Editing a nanobody against a Mesorhizobium response regulator

The target, a response regulator from Mesorhizobium sp.: MSNHTSIAILEDEAFIALDLEESLRDAGFKIAGVFSSCAAALVWLKDNSPNVVVMDIELADGDCADIATLLHARDIPFVVHSASFANSGFHDPIFLHGTWVAKPGSPSDLRNAIHTSLATANDDDVSRPAKAQAGKAS

The starting nanobody, numbered sequentially along its chain: QVQLVESGGGLVQAGGSLRLSCAASGIIFDDSLMAWYRQDPGKQRALVARIYSGVVIEYDDSVKGRFTISRDNAKNTVHLQMNSLKPEDTAVYYCNARDIFTRENYWGQGTQVTVSS

The two are predicted to dock like this:
């Protein structure tokens, strides 16, 4: 994996956010931002494009389905780091497009999920015509 | 200011087709998650389909393979092509726009779709 892979972290519990940031930096990732609210993350994402996002389903200001929608449409992979199960039915189905890691995720679980997310995005991008890109599909 | 104007509803026989349209003004169309919801008699409003930035996000399982959401960039419109209609598709269909960045949420007036057996 490239030592230049950039990650944005969406987590509103300060100790979890610090642990994620340290673990991912130790694994060789660049931390492009850490956000405790969906609103702050959305403002940043308007002008920035990380390689992968590690996110909780809910942050301080509620459900982050809009972020997952934006990331999906931009082909930015994301890891869902959640205490909930992927198939629980209590969250927006958009989150099923992400790679799921149960809280608390070990550093190796998170690293593996990030690699899986990036490998899937690269396969879709390289070997086939783009299915859709923002502004190209109608 | 903001307007979502729905059209294309009406009465149709089971097995038939309708095409709903929603013309949007006063919003940043490219920033908006566009959706169709329907409200069945006696039930809460339910999602039918969602599209963002030209990417189809979701169809409800009950309409997959029969309905197609799309957008027309030249006209700032979103469409719902409804094929193989069933009586249980009878509902008021609402256009919804949610600006993902400002989180503003707007609804159209609704258009009645009635499918007779």
């Amino acid at each position: 994996m490239s030592n230049h892979t950039s990650i944005a972290i969406l987590e509103d519990e300060a100790f979890i956010a610090l642990d994620l940031e340290e673990s991912l930096r130790d694994a060789g990732f660049k931390i492009a931002g850490v956000f405790s609210s969906c609103a702050a993350a959305l403002v940043w994402l308007k002008d920035n494009s990380p390689n992968v996002v590690v996110m909780d389903i809910e942050l301080a200001d509620g459900d982050c389905a809009d972020i997952a929608t934006l990331l999906h449409a931009r082909d930015i992979p994301f890891v869902v780091h959640s205490a909930s199960f992927a198939n629980s039915g209590f969250h927006d189905p958009i989150f099923l497009h992400g790679t799921w890691v149960a809280k608390p995720g070990s550093p190796s679980d998170l690293r593996n999920a990030i690699h899986t997310s990036l490998a899937t995005a690269n396969d879709d991008d390289v070997s086939r015509p783009a299915k859709a890109q923002a502004g190209k599909a109608s | 200011q903001v307007q979502l104007v729905e059209s294309g509803g009406g009465l149709v026989q089971a097995g038939g087709s309708l095409r709903l349209s929603c013309a949007a003004s006063g919003i940043i169309f490219d920033d908006s998650l566009m959706a169709w919801y329907r409200q069945d008699p006696g039930k809460q409003r339910a999602l039918v389909a969602r599209i963002y930035s030209g990417v189809v996000i979701e169809y409800d399982d009950s309409v997959k393979g029969r309905f197609t959401i799309s957008r027309d960039n030249a006209k700032n419109t979103v469409h719902l092509q409804m094929n193989s209609l069933k009586p249980e598709d009878t509902a008021v269909y609402y256009c919804n726009a949610r600006d993902i960045f400002t989180r503003e949420n707007y609804w159209g007036q609704g258009t009645q779709v009635t499918v007779s057996s």

Every structure and binding effect described here is predicted by computation, not measured.

Q: Is predicted binding preserved, improved or reduced following Tyr52→Phe + Phe101→Ser in the nanobody?

A: Greatly reduced, so the starting design remains the parent, on which further edits are made. In CDR2, Tyr52 rests against target Thr69, Leu70 and Ala73; in CDR3, Phe101 meets target Lys46 and Leu70. Without the former's hydroxyl and the latter's ring, no reliable binding arrangement emerges. Either loss could be responsible.

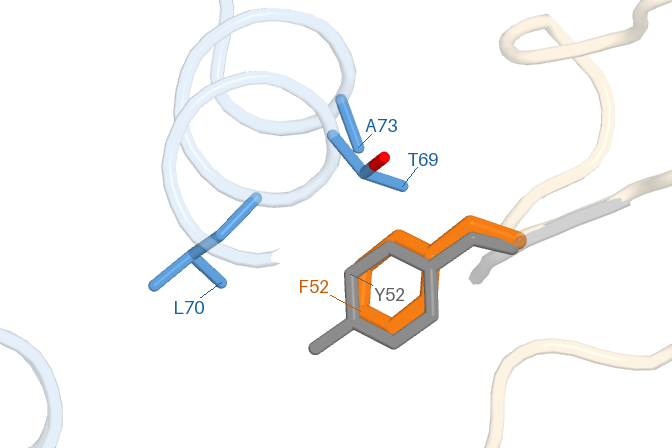
Tyr52→Phe overlaid on the parent's pose, with the old side chain gray, the new one orange, and target Thr69, Leu70 and Ala73 blue. These views use one predicted model apiece and draw its polar contacts as dashes; the text follows the consensus of the predictions, so the two can differ.

Q: Does Arg98→Leu + Phe101→Leu make a better or a worse predicted binder?

A: A far worse one. The parent's Arg98, in CDR3, forms a salt bridge with target Asp66, which leucine cannot do. Position 101 stays hydrophobic but loses its flat ring, and the variant has no convincing placement.

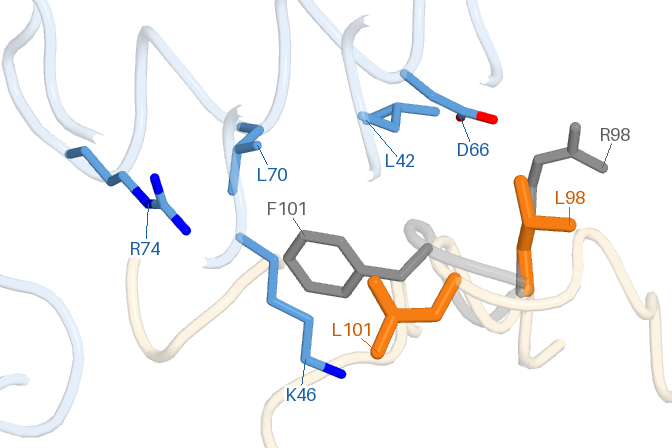
Arg98→Leu + Phe101→Leu overlaid on the parent's pose, near target Lys46, Asp66 and Leu70.

Q: Tighter or looser modelled binding after Tyr52→His + Arg98→His?

A: Much looser. Histidine offers target Leu70 less surface than tyrosine, and is shorter than arginine and mostly uncharged, probably a poor partner for target Asp66. Its actual contacts remain uncertain.

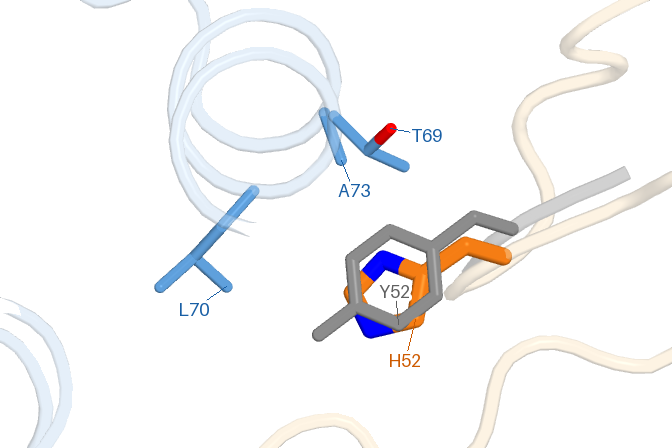
Tyr52→His beside target Thr69, Leu70 and Ala73.

Q: Is computed binding preserved, improved or reduced following Gly54→Tyr + Phe101→Tyr?

A: Sharply reduced. Gly54 in CDR2 has no steady target contact, but its flexibility may matter to the loop. Alternatively, the added hydroxyl at 101 may sit badly near target Leu70. There is no dependable complex to settle this.

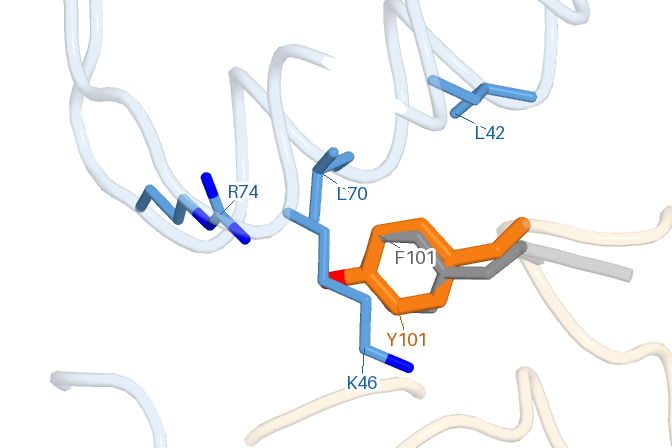
Phe101→Tyr overlaid on the parent's pose, near target Leu42, Lys46 and Leu70.

Q: Should we expect a better or a worse binder from Leu33→Ile + Ile100→Leu?

A: A better one, and it becomes the parent. Residue 33 in CDR1 touches target Thr69 before and after. Residue 100 in CDR3 stays against target Asp66 but trades Thr69 for Leu70, which the binder's Phe101 no longer touches. Both edits only move a side-chain branch, suggesting a gain in shape fit, though neither can be credited alone.

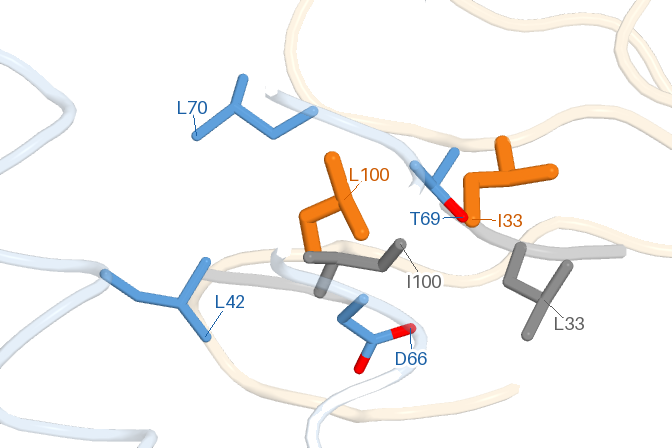
Leu33→Ile + Ile100→Leu with target Asp66, Thr69 and Leu70.

Q: Tighter or looser predicted binding after Glu58→Ala + Leu100→Ile?

A: Looser, so the parent stays. Alanine in CDR2 removes a negative charge close to target Asp92, and Ile100 reaches target Thr69 as well as Asp66 and Leu70. Both look helpful, but the binder's Asp31 loses its salt bridge to target Lys46, which may outweigh them.

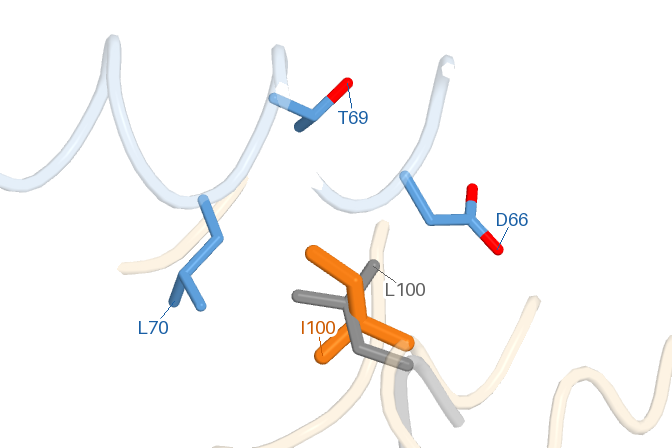
Leu100→Ile beside target Asp66, Thr69 and Leu70.

Q: Is modelled binding preserved, improved or reduced following Leu100→Tyr + Arg103→His?

A: Greatly reduced. Arg103 in CDR3 holds target Asp61 through a salt bridge and a hydrogen bond to its backbone. Histidine is unlikely to reproduce that, while tyrosine may crowd target Asp66 and Leu70. The variant finds no clear seat.

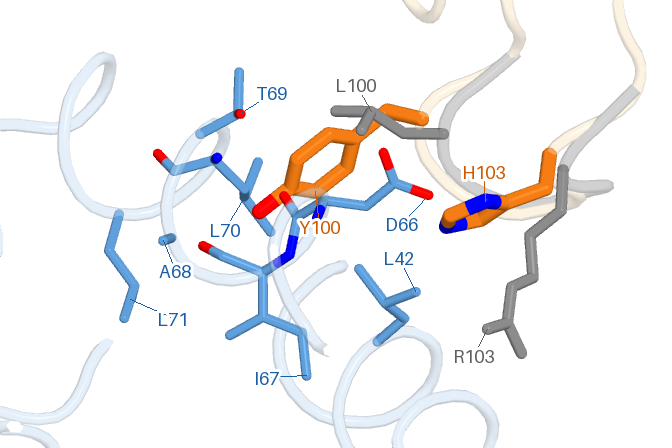
Leu100→Tyr + Arg103→His overlaid on the parent's pose, near target Leu42, Asp66 and Leu70.

Q: Does Ile33→Leu + Asn105→Asp give a better or a worse predicted binder?

A: A better one, and both edits carry into the new parent. The restored Leu33 still touches target Thr69, and residue 105 in CDR3 has no steady target contact in either form. Elsewhere, binder Glu58, Leu100 and Phe101 gain contact with target Pro93, Thr69 and Leu70, respectively. The benefit may therefore be indirect, with either edit adjusting how the loops sit.

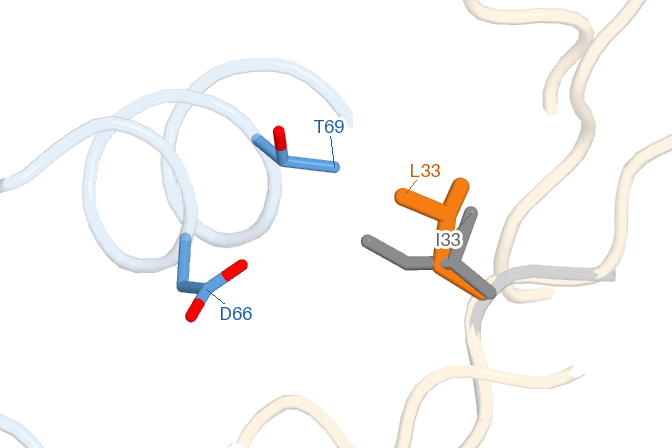
Ile33→Leu beside target Asp66 and Thr69.

Q: Tighter or looser computed binding after Glu58→Leu + Arg103→Tyr?

A: Far looser. The parent's Arg103 lies against target Leu42 and pairs with Asp61. Losing that charge may cost more than easing repulsion between binder Glu58 and target Asp92 saves, though the new complex is too uncertain to tell.

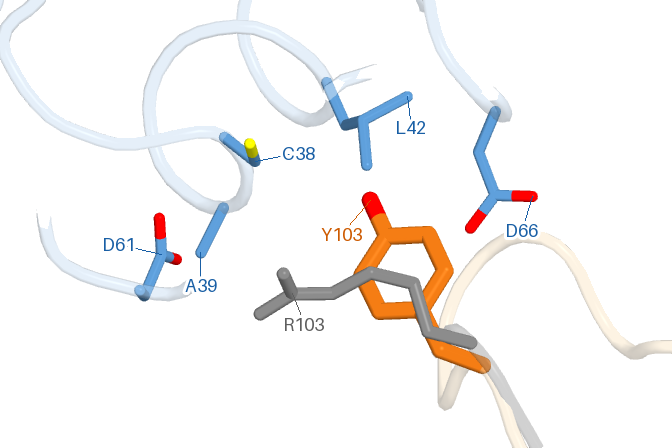
Arg103→Tyr overlaid on the parent's pose, near target Leu42 and Asp61.

Q: Is predicted binding preserved, improved or reduced following Arg50→His + Arg98→Ser?

A: Heavily reduced. Arg50 in CDR2 bridges to target Asp92, as Arg98 does to target Asp66. Neither replacement has arginine's reach or dependable charge, a plausible reason that no settled complex appears.

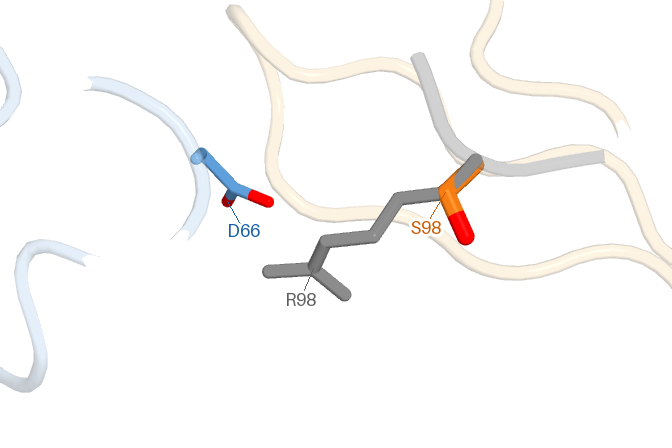
Arg98→Ser overlaid on the parent's pose, beside target Asp66.

Q: Is a better or a worse binder expected from Leu33→Lys + Val55→Tyr?

A: A much worse one. Leu33 meets target Thr69, and Val55 in CDR2 sits against target Ala73. These nonpolar contacts may tolerate lysine's charge or tyrosine's bulk poorly, and the variant cannot be placed reliably.

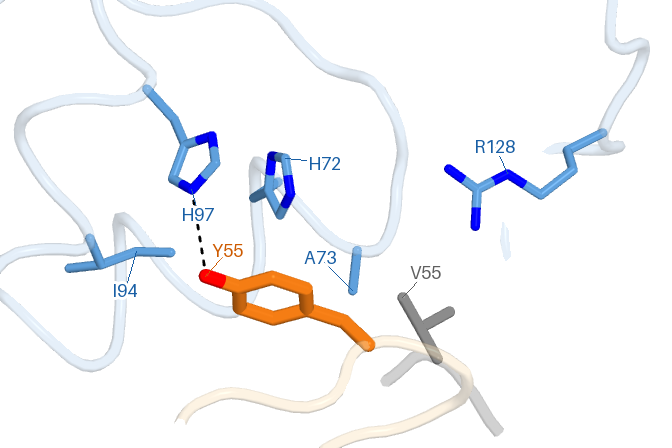
Val55→Tyr with target His72, Ala73, Ile94 and His97.

Q: Tighter or looser modelled binding after Leu33→Arg + Tyr52→Leu?

A: Much looser. The edits put a long, charged side chain where leucine meets target Thr69, and remove the ring covering target Leu70 and Ala73. Either could spoil the fit against this helix; no trustworthy arrangement shows which.

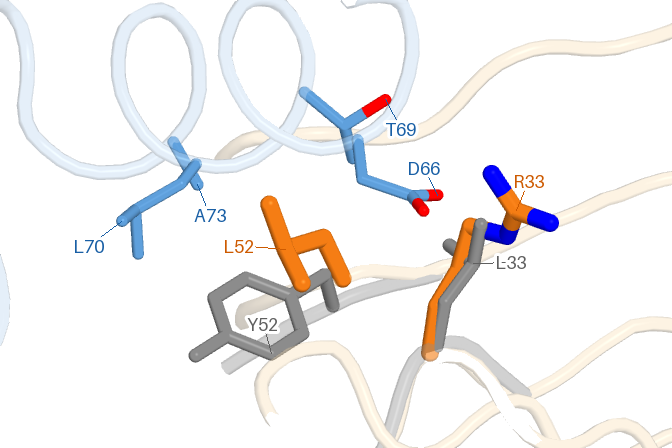
Leu33→Arg + Tyr52→Leu overlaid on the parent's pose, near target Thr69, Leu70 and Ala73.

Q: Is computed binding preserved, improved or reduced following Tyr52→Trp + Arg103→Lys?

A: Greatly reduced, although both edits keep their chemical class. Tryptophan may be too large beside target Leu70 and Ala73, or lysine may lack the forked tip that suits target Asp61. The binding geometry is unresolved.

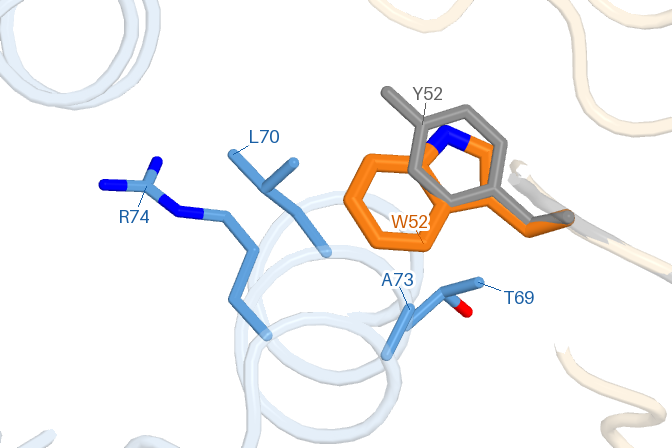
Tyr52→Trp overlaid on the parent's pose, near target Leu70, Ala73 and Arg74.

Q: Does Arg98→Lys + Leu100→Arg make a better or a worse predicted binder?

A: A far worse one, and it sits differently on the target. Lys98 gives up the bridge to target Asp66 and lies near the like charge of target Arg128. Arg100 leaves target Asp66 and Leu70, touches and hydrogen-bonds to Thr69, and forms a salt bridge with Asp92. These new polar contacts apparently fail to repay the losses.

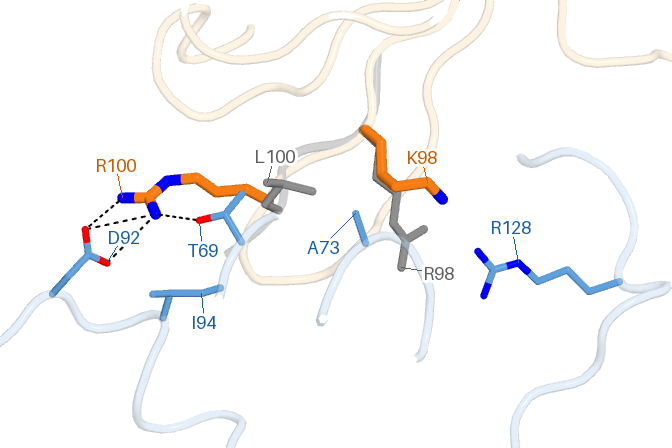
Arg98→Lys + Leu100→Arg, with the parent overlaid on the new pose, near target Thr69, Asp92 and Arg128.

Q: Tighter or looser predicted binding after Val55→Leu + Glu58→Arg?

A: Far looser. Glu58 touches target Pro93 near Asp92, so reversing its charge looks attractive, yet no credible complex results. Leucine may crowd target Ala73, but the contacts do not really explain this outcome.

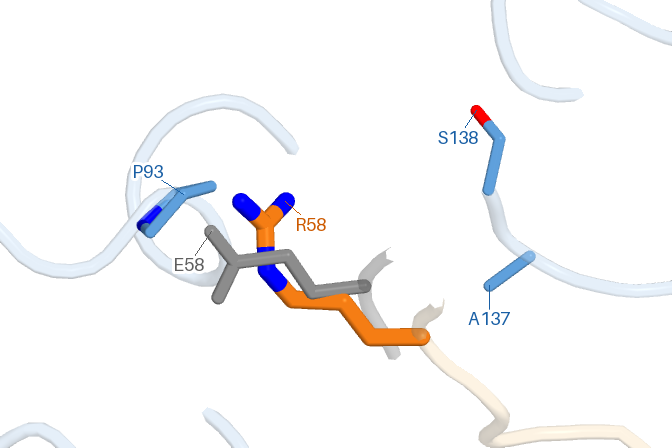
Glu58→Arg with target Pro93, Ala137 and Ser138.

Q: Is modelled binding preserved, improved or reduced following Asp31→Leu + Arg98→Tyr?

A: Sharply reduced, with no well-defined placement. Asp31 in CDR1 only grazes target Lys46 in this parent, so losing Arg98's bridge to target Asp66 seems the likelier cause.

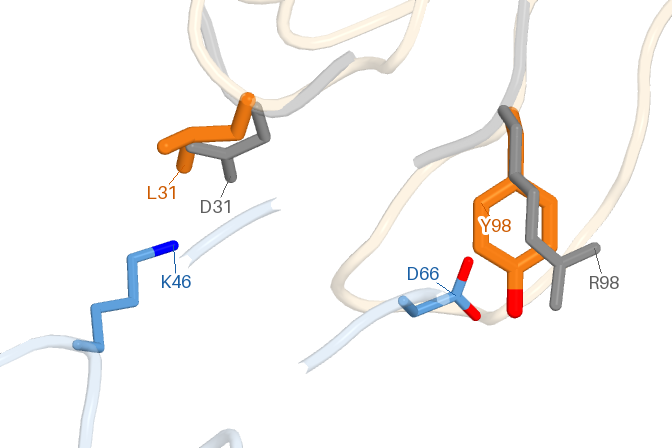
Asp31→Leu + Arg98→Tyr overlaid on the parent's pose, beside target Lys46 and Asp66.

Q: Should we expect a better or a worse binder from Tyr52→Phe + Arg103→Tyr?

A: A much worse one. Phenylalanine retains a ring for target Leu70 and Ala73 but lacks the hydroxyl, and tyrosine cannot form a salt bridge with target Asp61. The complex is uncertain, and either edit could contribute.

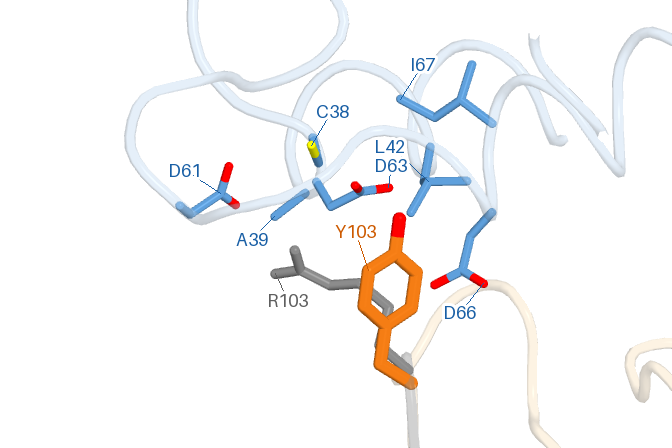
Arg103→Tyr overlaid on the parent's pose, near target Leu42, Asp61 and Asp66.

The best design overall differs from the start by Ile100→Leu + Asn105→Asp: QVQLVESGGGLVQAGGSLRLSCAASGIIFDDSLMAWYRQDPGKQRALVARIYSGVVIEYDDSVKGRFTISRDNAKNTVHLQMNSLKPEDTAVYYCNARDLFTREDYWGQGTQVTVSS

It is predicted to bind far better than the starting nanobody, with moderate confidence in the modelled interface.

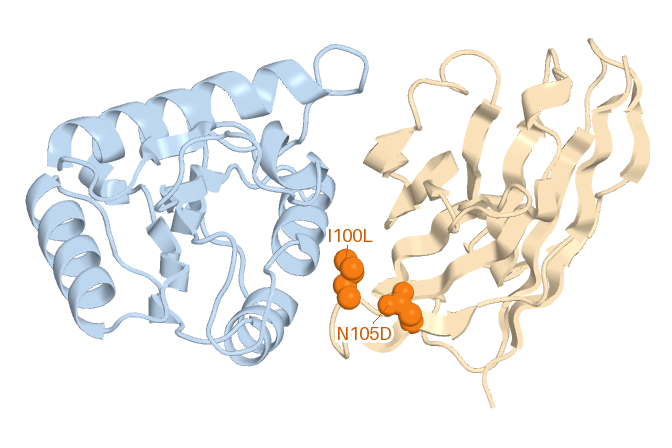
The final complex, with the target pale blue, the binder pale orange, and the side chains from Ile100→Leu + Asn105→Asp as orange spheres.

Against this target, the predictions favor a largely nonpolar patch over a helix, supported by arginines that reach acidic residues. Binder Arg50, Arg98 and Arg103 pair with target Asp92, Asp66 and Asp61, respectively. Every variant replacing one of them fares far worse, even with lysine, though edits always come in pairs and no single position is isolated.

Within the patch, the favored design has aliphatic side chains at Leu33 and Ile57 against target Thr69, at Val55 against target Ala73, and at Leu100 across target Asp66, Thr69 and Leu70. Aromatic rings complete it, with Tyr52 over target Leu70 and Ala73, and Phe101 against target Leu42, Lys46 and Leu70. The binder's Asp105 is worth keeping, although its own contribution is unproven.

The predictions argue against putting positive charge at binder positions 33 or 100, adding bulk at 54, 55 or 100, and exchanging the rings at 52 and 101. Replacing Glu58 never pays in the pairs tried, despite its closeness to target Asp92. What they favor is modest reshaping that leaves the arginines and aromatic rings in place.